User: What surface of the target does this minibinder cover? The target is a polymerase beta nucleotidyltransferase domain-containing protein from Thermococcaceae, possibly just one domain of it.

Target sequence: MNEKIINELKNFAKDLKELLGEKLVAVIVFGSVLASKRFEDIDILIVVDNTSKDELKEIRRLKLKYRYKLGKYIDLNMCKFSDLDKGVVYTAVAFGKELYSTEKWINKKKEIKKRAKEQKLQFIEKYGKKVVRWELAELIN

Starting binder, 65 residues: RKLRLRIPIEITKRRRRGRSYDSARASARSVVDDDDDRVSPEAIARRILAALRRLGFPVVEIRID

Backbone model:
């Protein structure tokens, strides 16, 4: 695990909290930065209620600030708390480390994990990579 | 008559030109009760895409072995 980078990303989450206040629901780092010393990008999920155009602009400025500090591209995945039916959310919940969390998010994660189980999604590690696996099975008349 | 499609699908993140996207890899394998049937590669791809959309994976690339 890349501890120096994770510690700086905690500062990124703090800056997001200062910017967004109560609109910020969760910040989660995931992907190869957690598992490998050799990685190209830092994957982040940001869960928010609503944001203004000005807030989105400032989020992009913070992304650039930390890209310069860390020397790594930051792949920001932004999702509204009202619209979490997305594959990146499953990945972040299964493999991610929370940099910022709320009680609202803790409760929502339970629903997300339940849905993943109902869909029989498997979250496995193959040759140092995190993989979402499942089997498409259909009956056809 | 019925045909069963049992297709293992693995989803990974990939990087190209600084963008990350979801890539799906599938091994096309059909399992049938009484008869051997083959489903066209195009129909398999369509069903995989439909299923991935329902699961919320905006897959940009499907590779079938």

Advisor: It covers the target's C-terminal strand and the patches beside it. The structures are computed rather than measured, and so is every effect on binding, which reflects how a predictive model judges the interface.

The binder's first strand pairs with the target's through backbone hydrogen bonds to V132, W134, L136, E138 and I140. Binder helix residues A51, L52 and L55 gather around target W134, while binder K13 and R15 reach an acidic patch formed by target D41, D43 and D75.

User: What happens with the binder mutations R1M, E10D and K13R?

Advisor: The predicted effect is positive. On the first strand, E10 forms a salt bridge with target K126 and rests against V131 and R133. The shorter D10 bridges to both K126 and R133, so it may place its charge better between them. R13 keeps the lysine's salt bridge to target D75 but loses its packing against D43, and position 1 only grazes the target with either residue. No single mutation can take the credit, and all three enter the working design.

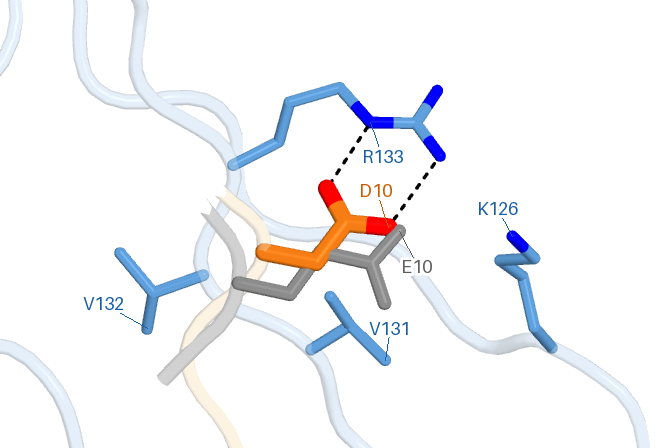
E10D is shown with the old side chain gray, the new one orange, and target K126, V131, V132 and R133 blue. Dashes in these pictures mark polar contacts in a single prediction; the text follows the consensus of the predictions, so the two can differ.

User: How about R6M, I7F, S20I and L55F?

Advisor: This mutant ranks far lower than the working design. It has no reliable predicted placement, so explanations must be inferred from the old contacts. Methionine cannot reproduce R6's salt bridge to target E135, nor isoleucine S20's hydrogen bonds to target D43 and D75. The phenylalanines may also crowd the spots where I7 meets target L136 and L55 meets target W134.

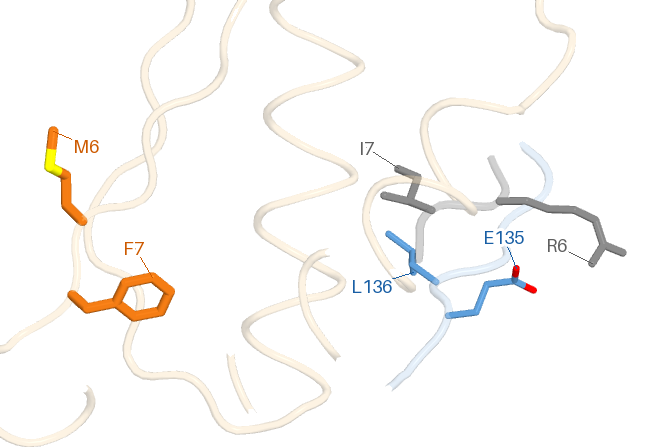
I7F and R6M are overlaid on the earlier pose, beside target E135 and L136.

User: What do D10E, I48Y and L55V do?

Advisor: Their predicted effect is strongly negative, and the binder's position becomes uncertain. Helix residue L55 nestles against target Q119, L121 and W134, which a shorter valine may not reach. Tyrosine adds bulk where I48 only brushes target L136, and D10E restores the starting glutamate.

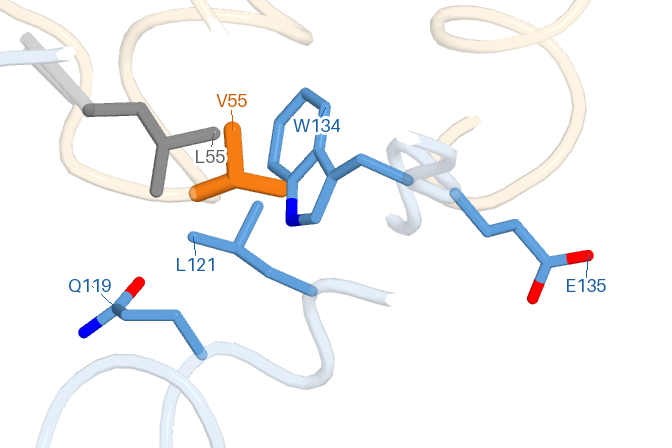
L55V appears on the earlier pose with target Q119, L121, W134 and E135.

User: And I7M, I9M and R15Q, all on the first strand?

Advisor: The mutant ranks much lower, with no dependable pose. I7 and I9 lie against target L136 and W134, and their branched side chains favor a strand, so flexible methionines may loosen the pairing. Glutamine also lacks the charge behind R15's salt bridges to target D41 and D43.

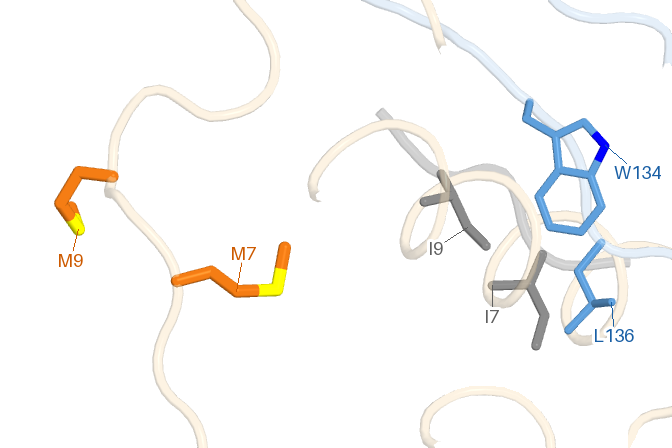
I7M and I9M are superimposed on the earlier pose near target W134 and L136.

User: Where does a mutant with K2Q, L3E and I11S rank?

Advisor: Far lower, and its contacts cannot be trusted. In the working design, L3 leans on target I140 and I11 on target V132, near opposite ends of the paired strand. Polar replacements probably suit those hydrophobic partners poorly. K2 has little contact to lose.

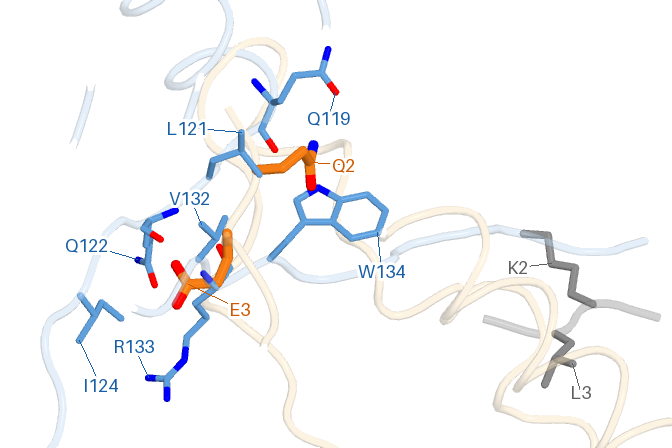
L3E and K2Q are laid onto the earlier pose, with target Q119, L121, R133 and W134 among the residues drawn.

User: What about R38L, A51I, L55S and F57V?

Advisor: The predicted effect is negative and large, leaving no clear binding arrangement. F57, in the loop after the helix, touches target G87, Y90, L121 and V132. Shrinking it along with L55 probably hollows out the hydrophobic cluster, while isoleucine at 51 may crowd target W134 and L136. Loop residue R38 has no consistent partner.

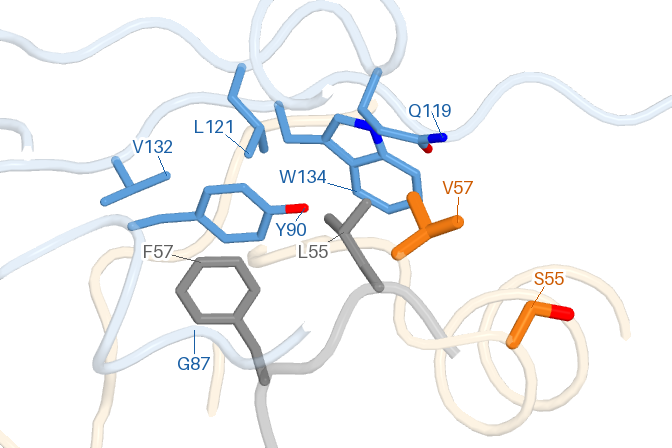
F57V and L55S sit on the earlier pose among target G87, Y90, Q119, L121, V132 and W134.

User: Suppose the mutations are L5K, R47Y, L52G and F57L.

Advisor: That combination ranks far lower and cannot be placed with confidence. R47Y removes the charge that pairs the helix with target E138. Glycine strips away L52's side chain from target W134 and may destabilize the helix. Leucine offers less surface than F57, and L5K puts a charge where leucine meets target I140.

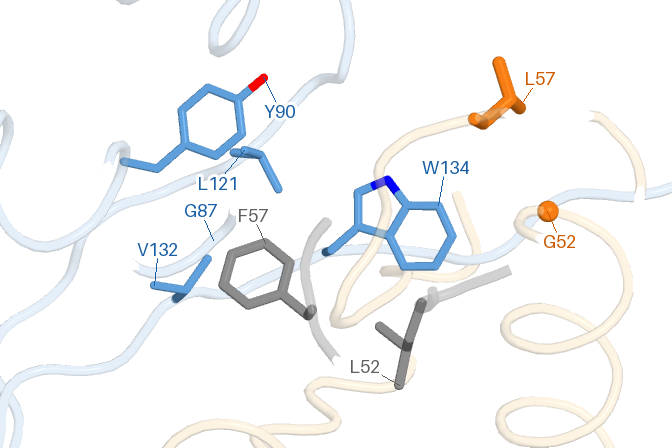
F57L and L52G are overlaid on the earlier pose with target G87, Y90, L121, V132 and W134.

User: How does L5K fare alongside S20N, L52A and R54K?

Advisor: The predicted effect is again strongly negative, with the pose unresolved. Besides the lysine near target I140, alanine gives target W134 less cover than L52 does, and asparagine may not match the hydrogen-bond geometry of S20 on the second strand. R54 only skims target E138. L5K is a suspect in both mutants, but neither isolates it.

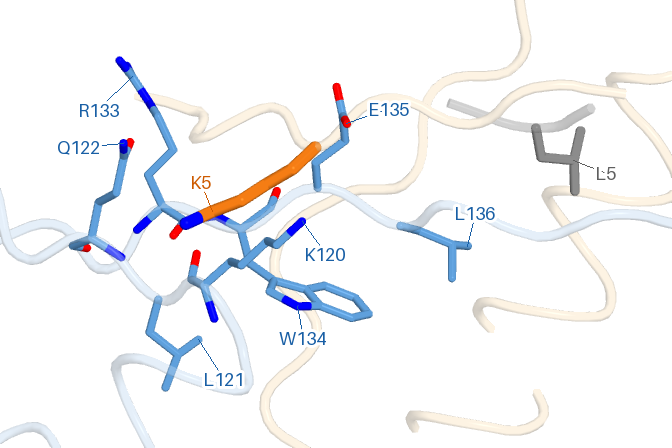
L5K is laid onto the earlier pose in a view including target L121, R133, W134 and L136.

User: What comes of R15N, R38H, L52M and L55Q?

Advisor: This mutant ranks much lower, and the model finds no convincing complex. Asparagine cannot form R15's salt bridges to the acidic patch. Both leucines on target W134 change too, one becoming polar, which plausibly weakens the helix's packing. R38H has no regular contact to disturb.

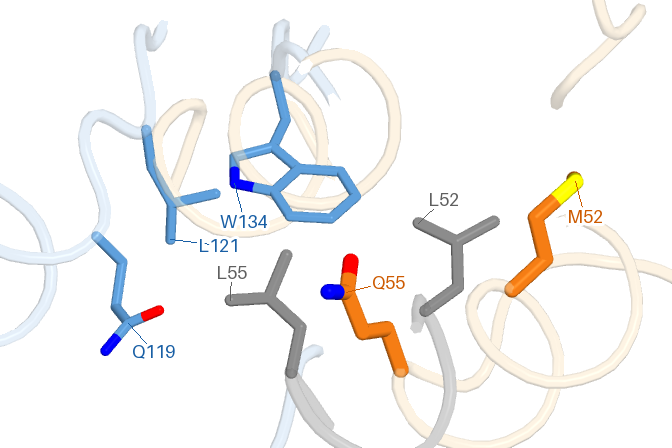
L55Q and L52M appear on the earlier pose beside target Q119, L121 and W134.

User: And K2R, L3P and I7A?

Advisor: Their predicted effect is sharply negative, with no trustworthy placement. L3 makes a backbone hydrogen bond with target I140, and proline, which lacks an amide hydrogen, tends to disrupt such pairing. Alanine removes most of the side chain that I7 sets against target L136. K2R preserves the charge at a marginal contact.

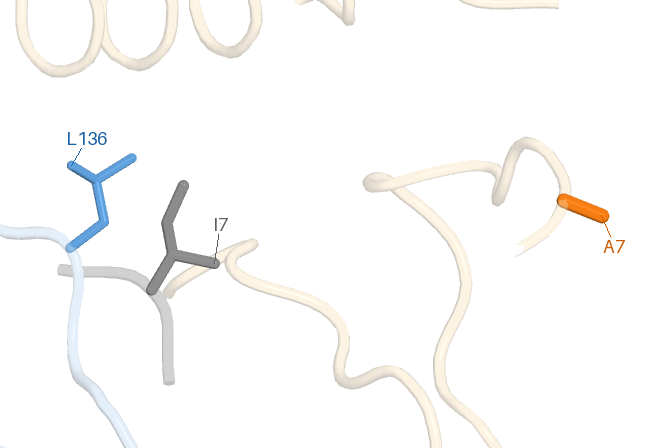
I7A is superimposed on the earlier pose next to target L136.

User: What do the predictions make of I11M, A51S and L55Y?

Advisor: The mutant ranks far lower, and its new contacts are uncertain. Serine brings a hydroxyl to where A51 meets target W134 and L136, and tyrosine may be too large for L55's niche. On the strand, methionine may fit target V132 less snugly than I11.

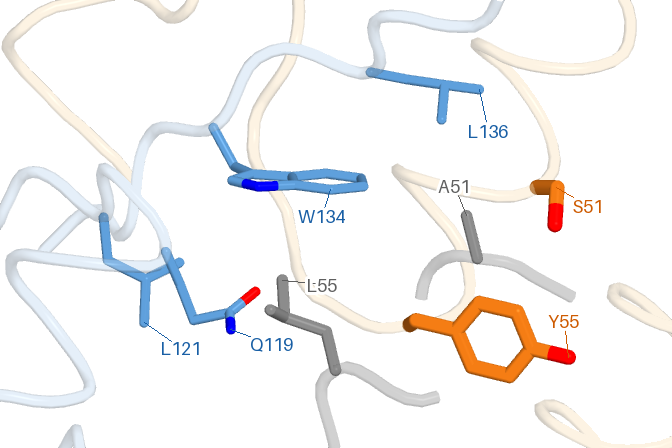
L55Y and A51S are overlaid on the earlier pose with target Q119, L121, W134 and L136.

User: How about K2F, R6F and R13K?

Advisor: Here the predicted effect is strongly negative, and no pose stands out. R6F gives up the salt bridge to target E135 and sets an aromatic ring beside that acid. It is a plausible cause, since K2 hardly meets the target and lysine at 13 already bridges to target D75 in the starting design.

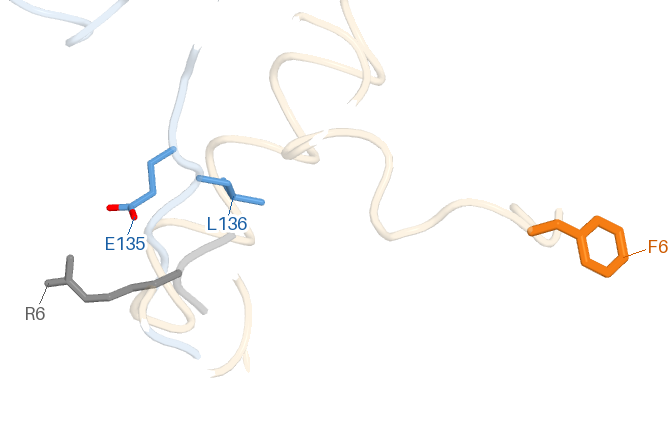
R6F sits on the earlier pose near target E135 and L136.

User: What happens with L3F, P8A and L55N?

Advisor: This mutant ranks much lower, without a reliable arrangement. Small, polar asparagine seems a poor substitute for L55 against target L121 and W134. On the strand, phenylalanine adds bulk at L3's contact with target I140, while P8 has only glancing contacts to lose.

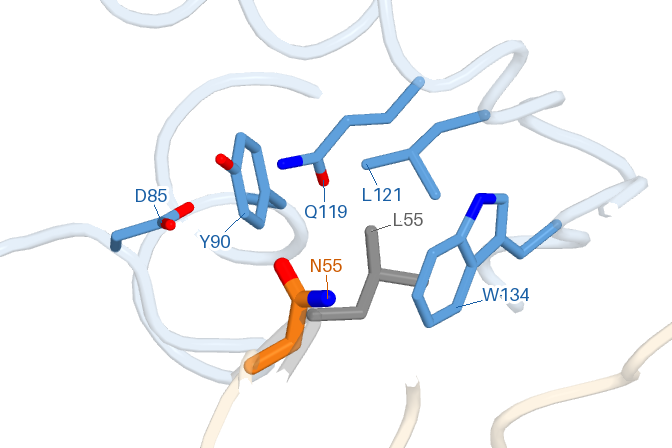
L55N is shown with target D85, Y90, Q119, L121 and W134.

User: L3D, D10R and R47Q each alter a charge. What is the result?

Advisor: A large negative predicted effect, with the binder's placement in doubt. D10R puts a positive charge where aspartate pairs with target K126 and R133, probably turning attraction into repulsion. R47Q forfeits the salt bridge to target E138, and L3D offers an acid to hydrophobic target I140.

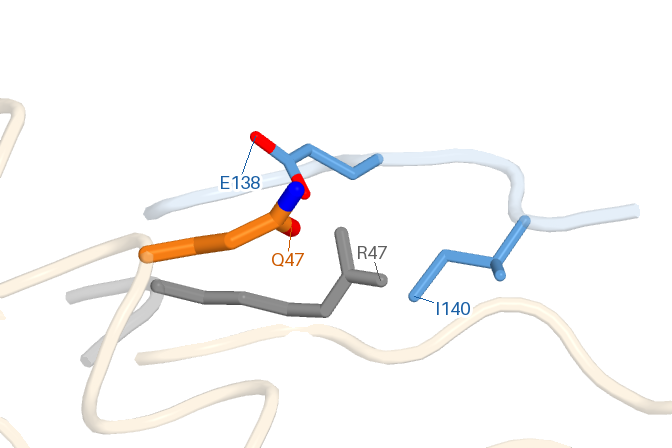
R47Q appears on the earlier pose beside target E138 and I140.

User: What about K2R, P8V, T12V and A51E?

Advisor: This mutant ranks higher. Where P8 only brushes the target, V8 rests against target R133 and E135. V12 keeps threonine's contact with target V131 and adds K129. Valine favors strands, so both may steady the pairing. On the helix, E51 retains alanine's packing against target W134 and L136 and adds a hydrogen bond to W134, whose ring NH can donate to a carboxylate.

The strand's tip also rearranges: R2 takes over from L3 the backbone hydrogen bond with target I140, and R4 gains one with target E138. The contributions cannot be separated, and all four mutations join the working design.

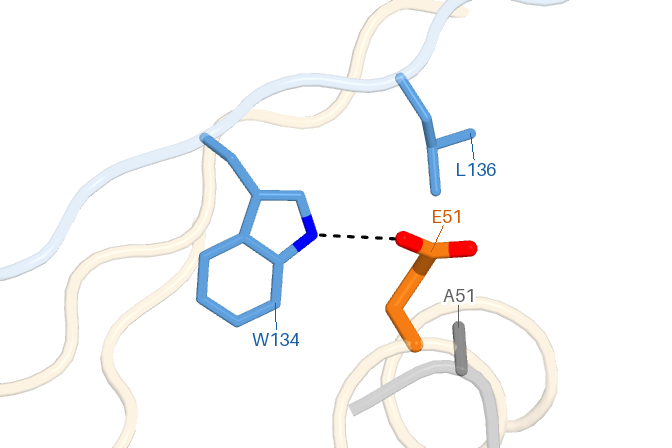
A51E is shown next to target W134 and L136.

User: From there, what do R15I, G18K and E51A do?

Advisor: The predicted effect is heavily negative, and the complex is poorly defined. Isoleucine cannot keep R15's salt bridges, now to target E40 and D41, and returning to alanine removes E51's hydrogen bond to target W134. Loop residue G18 scarcely touches target Y73, but lysine could restrict the backbone there.

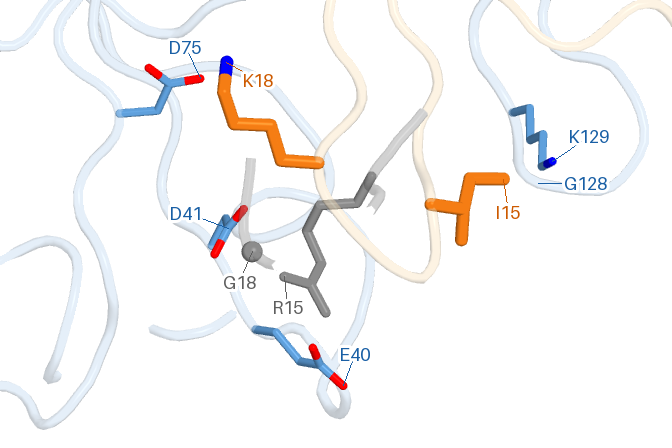
R15I and G18K are overlaid on the earlier pose with target E40, D41, D75, G128 and K129.

User: And L5V, I9V and I11A?

Advisor: The mutant ranks far lower, with no dependable pose. These strand residues make backbone hydrogen bonds with target E138, W134 and V132, respectively, and both isoleucines press against W134. The replacements can in principle keep those bonds, so trimming three side chains together may simply leave too little packing.

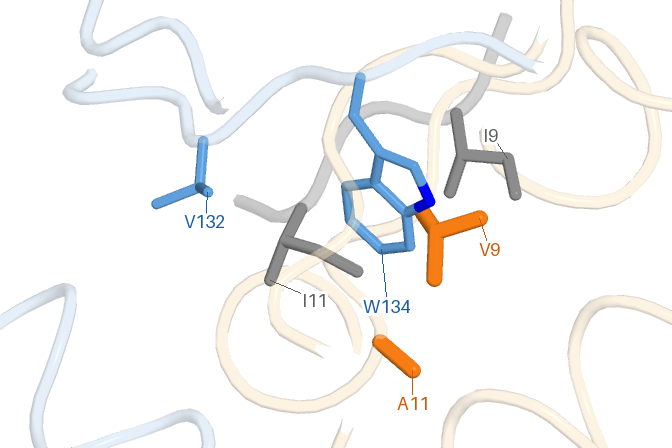
I11A and I9V sit on the earlier pose beside target V132 and W134.

User: How does I11A fare with D22W and A45K?

Advisor: The predicted effect is positive, and all three pass into the working design. A11 keeps the backbone hydrogen bond with target V132 and still touches W134. On the second strand, D22 has no lasting contact, whereas W22 lies against target G87, where the absence of a side chain may leave room for a flat ring. Helix position 45 has no steady partner before or after, so contacts do not explain any part it plays. Elsewhere, S20 switches its hydrogen bond from target D41 to D75, F57 regains target V132, and R15 loses target E40.

Alanine at 11 is thus tolerated in this setting. The previous mutant's drop may come from L5V, I9V or the combined trimming.

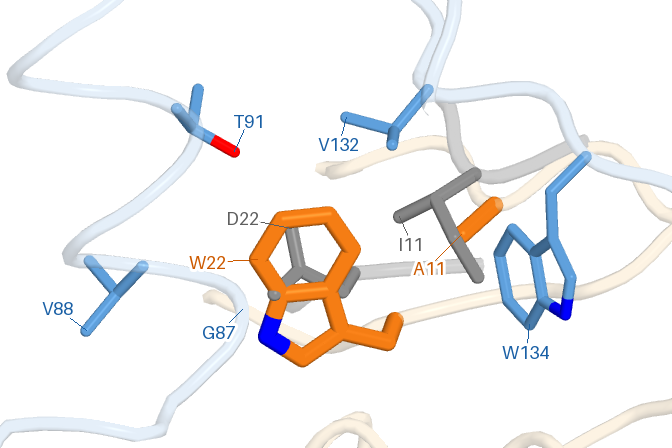
I11A and D22W are shown with target G87, V88, T91, V132 and W134.

User: What about R2E, R13G and E51K?

Advisor: That mutant ranks far lower and has no convincing placement. R13 rests on target F30 and bridges to D43 and D75, all through a side chain that glycine lacks. Lysine cannot accept a hydrogen bond from target W134 as E51 can, and R2E reverses a charge beside target I140.

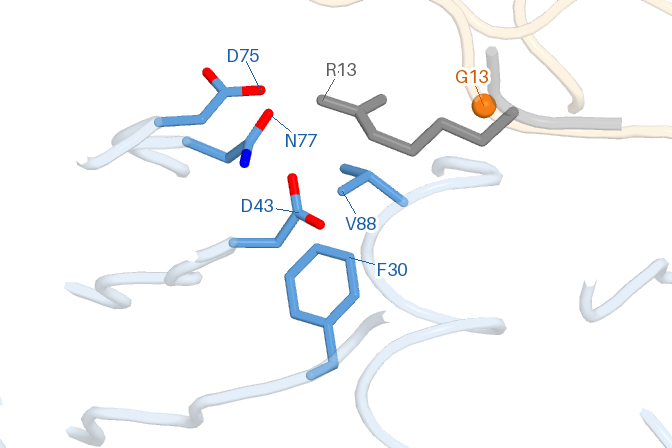
R13G is laid onto the earlier pose among target F30, D43, D75, N77 and V88.

User: Which design is best overall?

Advisor: The working design carrying R1M, K2R, P8V, E10D, I11A, T12V, K13R, D22W, A45K and A51E. It ranks far higher than the start and its interface is confidently predicted, though whether it really binds is unknown.

Its sequence: MRLRLRIVIDAVRRRRRGRSYWSARASARSVVDDDDDRVSPEAIKRRILAELRRLGFPVVEIRID

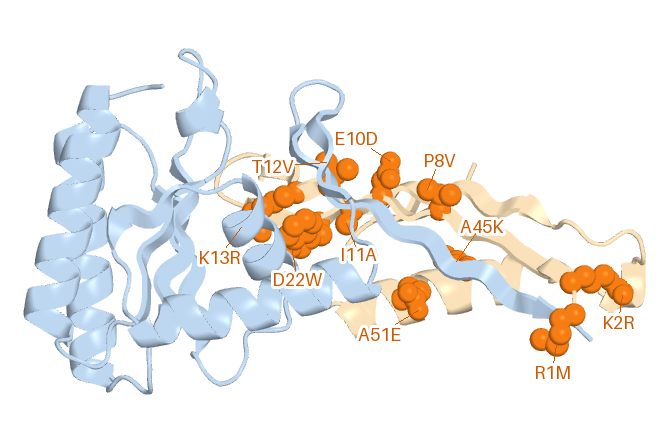
The whole complex shows the target in pale blue and the binder in pale orange, with side chains that differ from the start as orange spheres.

User: So what does this target want from a binder?

Advisor: The predictions favor a binder strand paired along target V132 to I140, with hydrophobic residues at 3 and 5 and branched, strand-forming ones at 7, 8, 9 and 12. Position 11 can be as small as alanine. They also favor complementary charges: arginine at 6 for target E135, aspartate at 10 for target R133, arginines at 13 and 15 for target D41, D43 and D75, and arginine at 47 for target E138.

Around target W134, the preferred binder has leucines at 52 and 55, phenylalanine at 57 and a hydrogen-bonding glutamate at 51. Its second strand offers serine at 20 to target D75 and tryptophan at 22 to target G87.

Because the mutations come in groups, each preference is an inference. Still, the predictions argue against proline or acids at 3, lysine at 5, neutralizing or reversing the paired charges, and thinning the helix's hydrophobic cover over target W134. Every mutant that replaces binder L55, whether with a smaller, polar or aromatic residue, ranks far lower.